Substitutions in a minibinder against a Bursaphelenchus globin

The target is a globin domain-containing protein from Bursaphelenchus.

Target sequence: MANREILLKSLEFMPLTREGEKQGVEIYKYSFNHLPAMMPFYHLAEGFTGDSAITSDRFQKLGYKLSLAVHLMANIADQPDTLKAYAREQVLRHISRKVSPRLFRSFFDVLTDWMATKTEITAEMRKEWANLADIYSNEAVSYADELGLVFEENGPPKGA

Starting minibinder: MPGPREVEVTLGDRRGPGNEVKIPIRLPFDPDDPDDLRIIREAFRMLKRFFRHRFPPSGVILKRIRLRRAR

The predicted pose of the binder on its target:
Amino acid sequence: MANREILLKSLEFMPLTREGEKQGVEIYKYSFNHLPAMMPFYHLAEGFTGDSAITSDRFQKLGYKLSLAVHLMANIADQPDTLKAYAREQVLRHISRKVSPRLFRSFFDVLTDWMATKTEITAEMRKEWANLADIYSNEAVSYADELGLVFEENGPPKGA
Amino acid sequence: MPGPREVEVTLGDRRGPGNEVKIPIRLPFDPDDPDDLRIIREAFRMLKRFFRHRFPPSGVILKRIRLRRAR
Repeated sequence: MANREILLKSLEFMPLTREGEKQGVEIYKYSFNHLPAMMPFYHLAEGFTGDSAITSDRFQKLGYKLSLAVHLMANIADQPDTLKAYAREQVLRHISRKVSPRLFRSFFDVLTDWMATKTEITAEMRKEWANLADIYSNEAVSYADELGLVFEENGPPKGA
Repeated sequence: MPGPREVEVTLGDRRGPGNEVKIPIRLPFDPDDPDDLRIIREAFRMLKRFFRHRFPPSGVILKRIRLRRAR
């Protein structure tokens, strides 16, 4: 079980205000630059980069929703059954694109690395994000196995 | 109370009170700012989607919202 108060403290730098909404798209930019394996699942135009996300209406909207999802995960970090329910929902939402649940785990490392470029991220904060990420990702992998899902490690082939 | 700091959301289904989830949510917002109320509505919309799997086949409904102070 992750420590809710430590996680919520780590997120104080990006409040869900009108000004804070703009930080969410930076998470996508950073993720595409540091975990490019996730890019094929978004069916991006040729030559699209993390820098392209900053000016994309699609990713500005997705960035806000991701910022909100990050805050919500921190809020339920001390409710493992609730967090696991969210993980199962994310497997279902990605089932048609065959996204590997192992990318979910890698995302949390990228997220905390990005947060460290914005604010002080202590060893305790990294530990608690890792605890949350392990619970989330282990449940997603277990559920995907339960469903018999087959994944594409480098994204779906064109036309899939 | 000035500026709610935490909201307790109760999700459930139509089968009655035996299947409810209570989620305390701290979202940094100003309740007197209309833009922050929009953010709260979007957060609740996402919460319902978070737990769609938890409540099949009846679906998930929002039963209560309580304002609380953060601890």

All structures and outcomes here are computed rather than measured, so real binding may differ.

The first mutant, E6->H, is a far poorer predicted binder than the starting design, which remains the template. E6 lies on the binder's first strand and forms a salt bridge with target R4. Histidine is mostly neutral and cannot replace that charge pairing, which may be why the mutant cannot be placed reliably on the target.

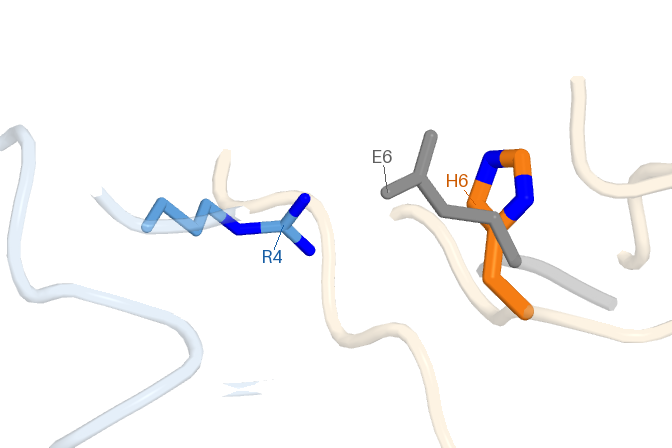
E6->H beside target R4, with the old side chain gray, the new one orange and target residues blue, as in all close-ups. Dashes in these pictures mark polar contacts in a single prediction; the text follows the consensus of the predictions, so the two can differ.

I39->P performs about the same in silico and is not kept. In the binder's helix, I39 rests against target L16 and T17. Proline retains only L16, while binder E42 picks up target L68 and binder I25 loses target L72. Proline often disrupts helices, but this position is near the start of the helix, where it tends to be easier to accommodate.

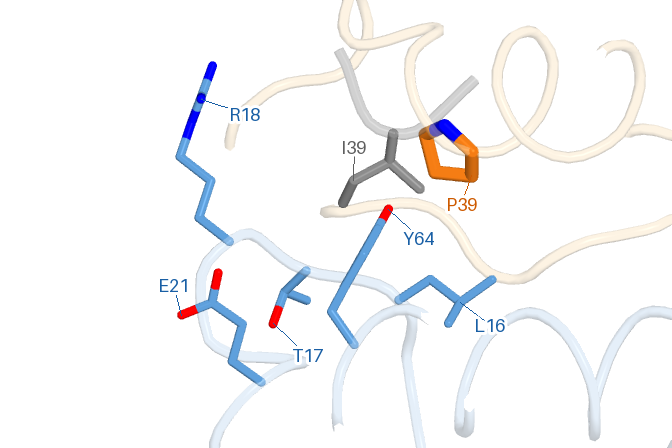
I39->P with target L16, T17, R18, E21 and Y64.

With I23->D, the modelled interface deteriorates sharply, and the mutant is dropped. I23, on the binder's second strand, only grazes target I76, Q79 and T82, yet the aspartate version has no dependable binding mode. A charge may be costly beside this uncharged patch, or aspartate, a poor strand former, may unsettle the binder itself.

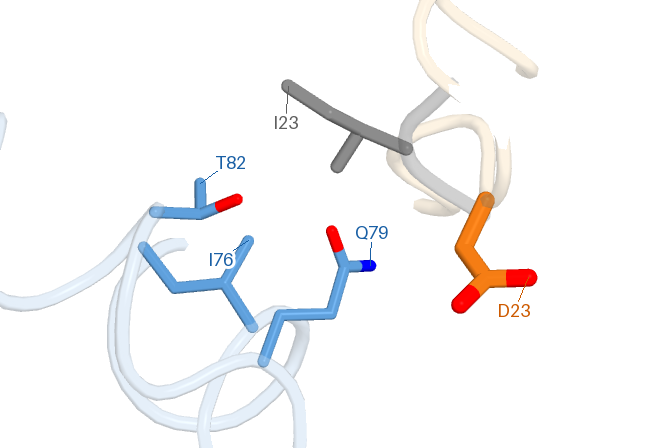
I23->D laid onto the earlier design's pose, with target I76, Q79 and T82.

M46->E is predicted to bind more tightly and becomes the template. The methionine, in the binder's helix, lies against target L68, A69 and L72, whereas glutamate keeps only L68. Along the second strand, binder K22 gains a backbone hydrogen bond to target Q79, P24 trades its backbone hydrogen bond to target R4 for packing, and I25 loosens from target L72 and N75. These contacts do not clearly explain the gain, though an acid may suit the nearby positive charge of target K65.

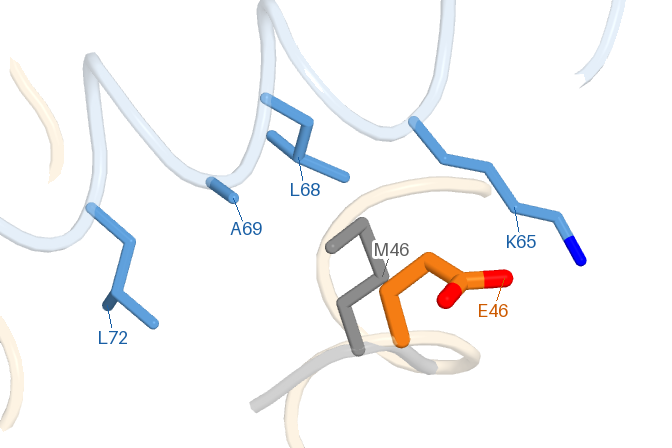
M46->E with target K65, L68, A69 and L72.

I25->V underperforms the template in silico and is set aside. On the second strand, isoleucine brushes target L16 and N75, and the smaller valine brushes target R4 and N75. Binder I39 also gains contact with target Y64. Such light changes offer no clear reason for the decline.

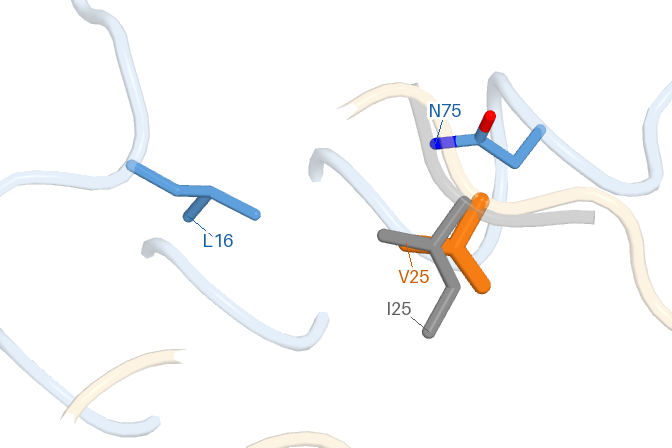
I25->V with target L16 and N75.

P24->L is predicted to bind more weakly, so proline stays. This second-strand proline sits against target R4, where leucine makes a backbone hydrogen bond instead. Binder F50 gains target I76 and binder R52 pairs with target E89, but the binder loses the hydrogen bond from K22 to target Q79, the packing of F51 against target Y86, and the backbone hydrogen bond between H53 and target E89. Proline's rigidity may help set how the whole binder sits.

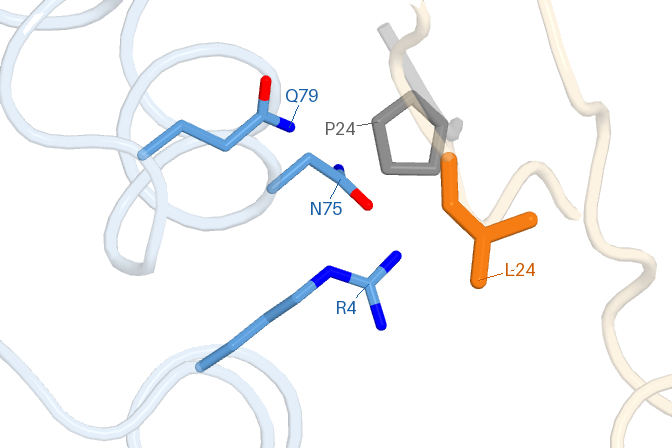
P24->L with target R4, N75 and Q79.

I25->V + D35->L + E42->T is a much poorer predicted binder and is discarded. It shortens the strand residue near target N75, removes the loop aspartate that forms a salt bridge with target R18 and hydrogen-bonds to its backbone, and replaces the helix glutamate lying against target Y64. No trustworthy complex emerges, and the damage cannot be assigned to any one substitution.

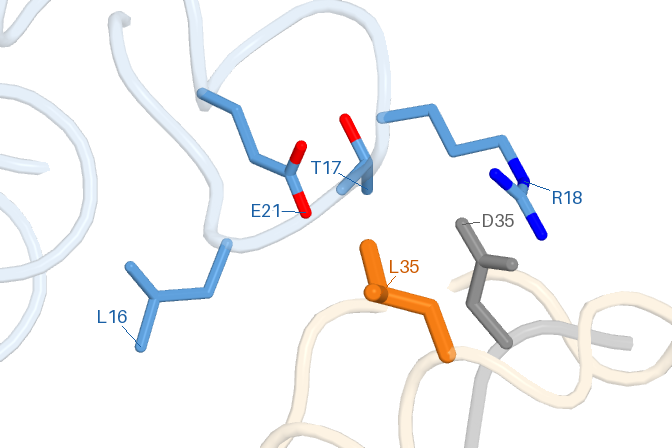
D35->L with target L16, T17, R18 and E21.

A43->L outperforms the template in silico and is carried forward alongside E46. Both alanine and leucine make only glancing contact with target L68 from this helix position, so the visible gains are elsewhere. Binder E46 forms a salt bridge with target K65, P24 recovers its backbone hydrogen bond to target R4, and I25 settles against target N75. Like-charge approaches also disappear, between binder E6 and target E5 and between binder R38 and target R18. The larger side chain may adjust how the helix sits on the target.

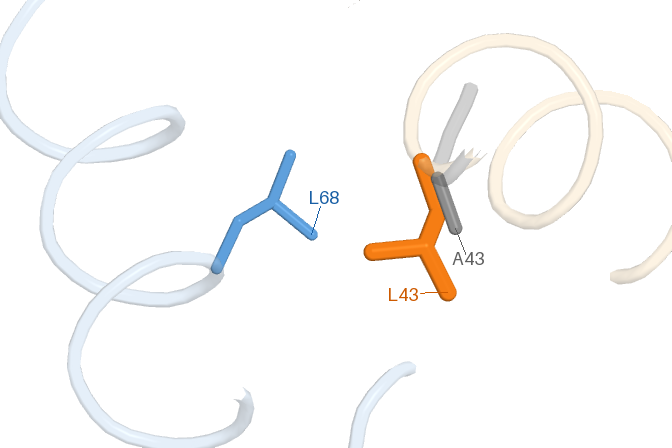
A43->L with target L68.

For K22->L + R26->M + R49->Y, the modelled interface deteriorates badly, leaving the template unchanged. On the second strand, K22 makes a backbone hydrogen bond to target Q79, and R26 forms a salt bridge with target E5, touches target L8 and makes a backbone hydrogen bond to target N75. The substitutions remove the like charges of R26 near target R4 and of helix residue R49 near target K65, yet the binder finds no reliable placement. Losing the E5 salt bridge is a plausible cause, but it is not tested alone.

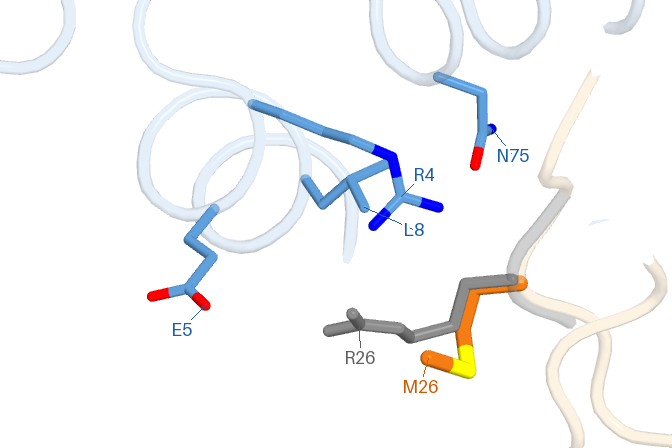
R26->M with target R4, E5, L8 and N75.

E6->W + F50->Y + F51->R is predicted to bind far more weakly and is not retained. In the binder's helix, F50 covers target L72 and Y86, and F51 covers these along with target T82 and A85. The mutant, whose placement is uncertain, brings a hydroxyl and a positive charge to this largely hydrophobic surface. It also gives up the salt bridge to target R4, and since replacing E6 with histidine was enough for a similar fall, the helix substitutions cannot be judged separately.

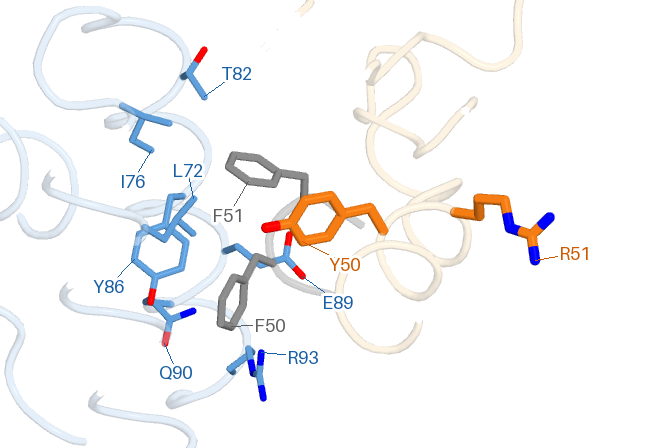
F50->Y + F51->R laid onto the earlier design's pose, with target L72, I76, T82, Y86, E89, Q90 and R93.

L47->M + F50->M + F51->S is a poorer predicted binder and is passed over. Along the helix, M47 keeps leucine's contact with target L72, and M50 retains target Y86 while exchanging L72 for I76 and T82. S51 makes no lasting contact where phenylalanine had a broad one. Binder V21 and I23 also let go of target T82 and I76, respectively. Removing both aromatic rings probably leaves this patch less well filled, and a new salt bridge from binder E46 to target R93 does not compensate.

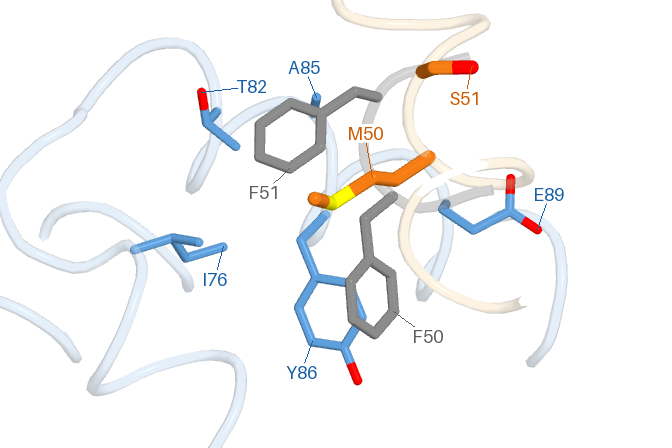
F50->M + F51->S with target I76, T82, A85, Y86 and E89, the old binder laid onto the new pose.

With I25->V + D35->L + F51->M, the modelled interface improves, and all three substitutions enter the template. V25 keeps the contact with target N75, L35 gives up aspartate's salt bridge to target R18, and M51 only skims target T82. Binder I23 shifts from target I76 to T82, and P28 gains target L16. In this template F50 spreads across target L72, I76, T82, A85, Y86 and E89, including the surface F51 used to cover, so one well-seated ring may be enough. No single substitution can take the credit. V25 and L35 both appeared in a much poorer predicted binder earlier, which shows how much the surrounding sequence matters.

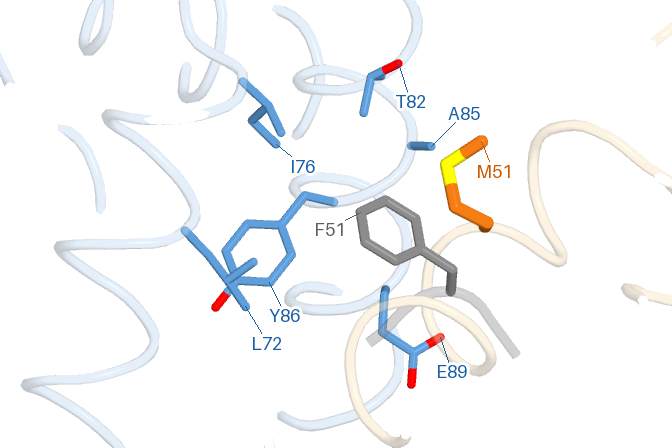
F51->M with target L72, I76, T82, A85, Y86 and E89.

K22->V leaves predicted binding essentially unchanged, and lysine is retained. The hydrogen bond from this strand position to target Q79 uses the backbone, so valine makes it too. Binder L47 loses contact with target L72 at no evident cost.

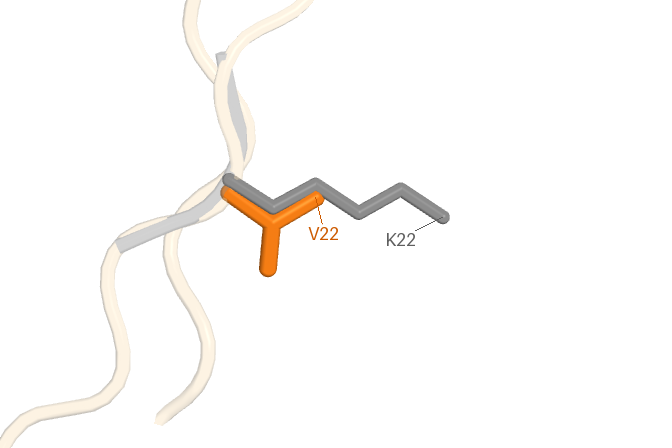
K22->V, with no target residue close enough to be drawn.

V25->A + R26->K + F50->V underperforms by a wide margin in silico and is dropped. A25 still touches target N75. K26 keeps target L8 and the backbone hydrogen bond to N75, but loses the salt bridge to target E5. V50 reaches only target A85 and Y86, a fraction of the surface under phenylalanine. Binder E6 also loses its salt bridge to target R4. New loop contacts, from binder P28 to target L16 and H71 and from binder D33 to target R18, do not make up for this. The reduced hydrophobic cover and the missing charge pairs probably both contribute.

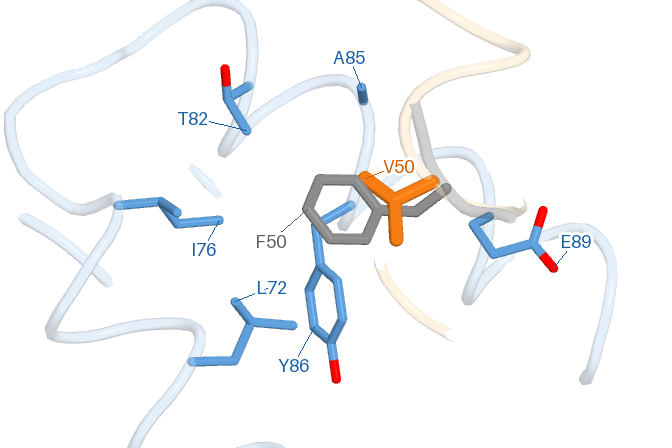
F50->V with target L72, I76, T82, A85, Y86 and E89.

D33->N is an equally good predicted binder, give or take, and the template stands. This loop aspartate only brushes target T17, and asparagine has no persistent contact, so the charge seems to matter little here. The contact between binder L47 and target L72 lapses again, suggesting that it is marginal.

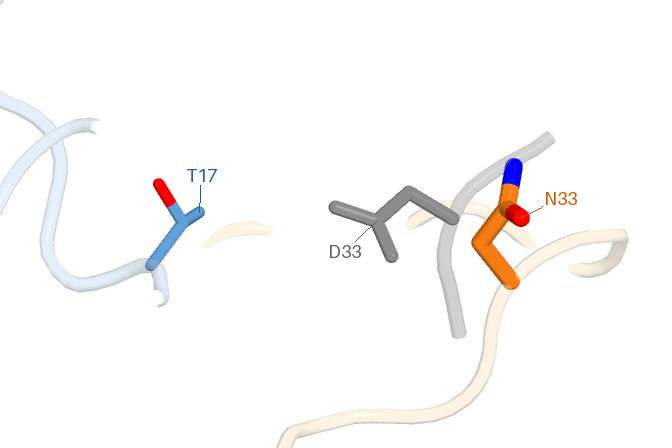
D33->N with target T17.

E6->D holds level in silico and is not adopted. The shorter acid keeps the salt bridge to target R4 and avoids glutamate's close approach to target E5. Binder E42 gains target L68, while L47 loses target L72. Set against the histidine and tryptophan mutants, this suggests that negative charge matters more than side-chain length at binder position 6.

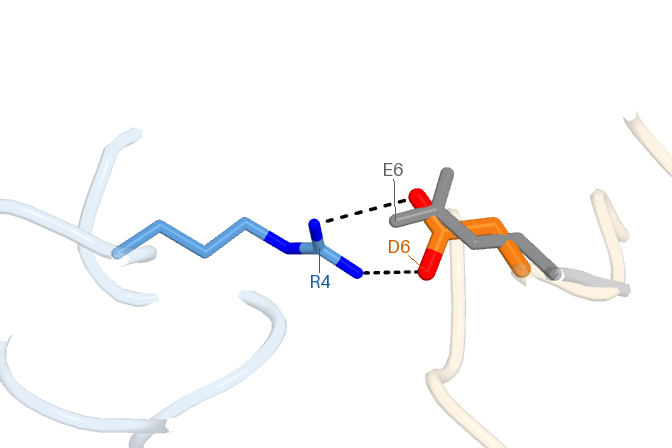
E6->D with target R4.

K22->Q + I23->L + V25->D is predicted to bind much more weakly and is discarded. All three lie on the second strand, where K22 hydrogen-bonds to target Q79 through its backbone, I23 rests on target T82 and V25 meets target N75. The mutant has no credible docked arrangement. Position 22 tolerated valine and leucine is a mild change at 23, so the charge at 25 is the leading suspect, although it is not isolated.

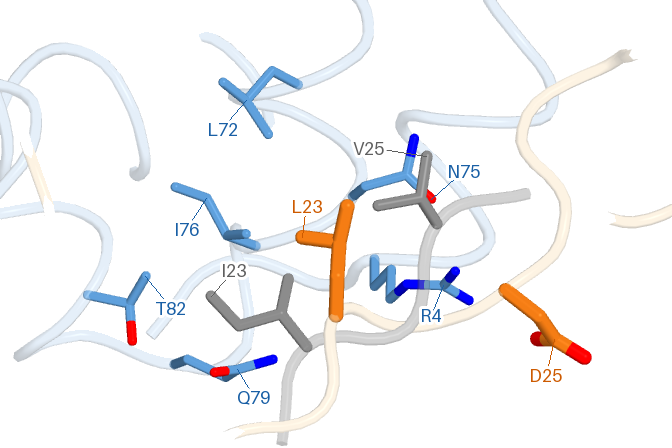
I23->L + V25->D with target R4, L72, N75, I76, Q79 and T82.

V25->Q makes a far poorer predicted binder, so valine stays. Glutamine still lies against target N75, but binder P28 loses target L16, L47 loses target L72, and R52 loses its salt bridge to target E89. These scattered losses suggest that a long polar side chain on this strand disturbs the fit of the whole binder.

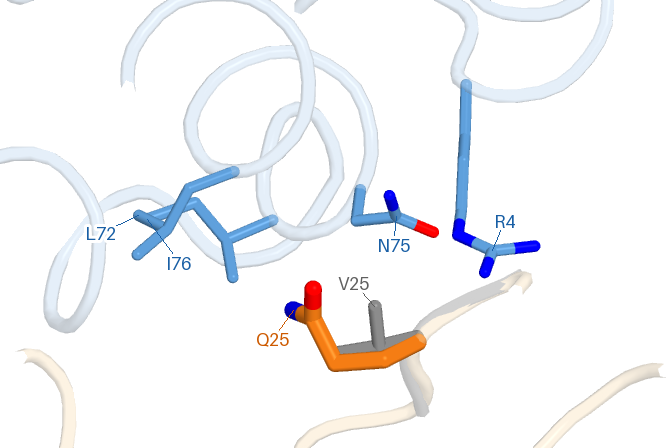
V25->Q with target R4, L72, N75 and I76.

The best design overall carries I25->V + D35->L + A43->L + M46->E + F51->M. It is a far better predicted binder than the starting design, and its interface is modelled with confidence.

Final sequence: MPGPREVEVTLGDRRGPGNEVKIPVRLPFDPDDPLDLRIIRELFRELKRFMRHRFPPSGVILKRIRLRRAR

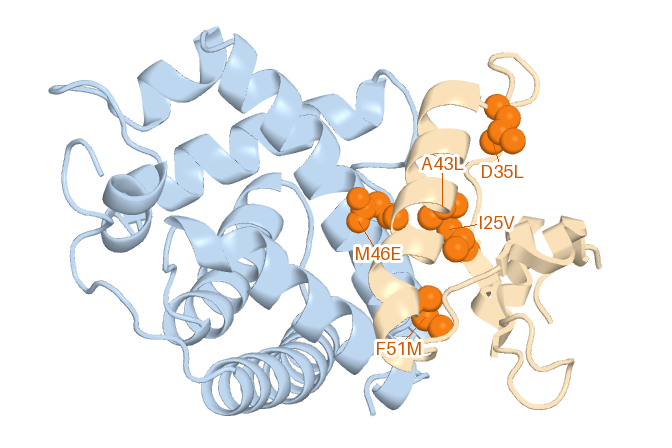
The whole final complex, with the target pale blue, the binder pale orange and side chains that differ from the start as orange spheres.

Against this target, the predictions favor a hydrophobic center on the binder's helix. Phenylalanine at 50 covers the patch around target L72, I76, A85 and Y86, with leucine at 43 against target L68 and L72. Position 51 can be methionine when F50 fills the patch. Around this center, binder E46 pairs with target R93, R38 with target E21, and R49 and R52 with target E89, while H53 lies against target A85, R88, E89, L92 and Y143. Of these surrounding residues, only E46 is supported by a single substitution.

On the binder's strands, the predictions favor an acid at 6 for target R4, proline at 24, and isoleucine at 23 and valine or isoleucine at 25, near target T82 and N75. Arginine at 26 pairs with target E5 and looks worth keeping, though it was only changed in combinations. Binder positions 22, 33 and 39 each tolerate the single substitution tried. The changes to avoid, going by the models, are removing the acid at 6, putting charged or polar side chains at 23 or 25, and probably shrinking F50.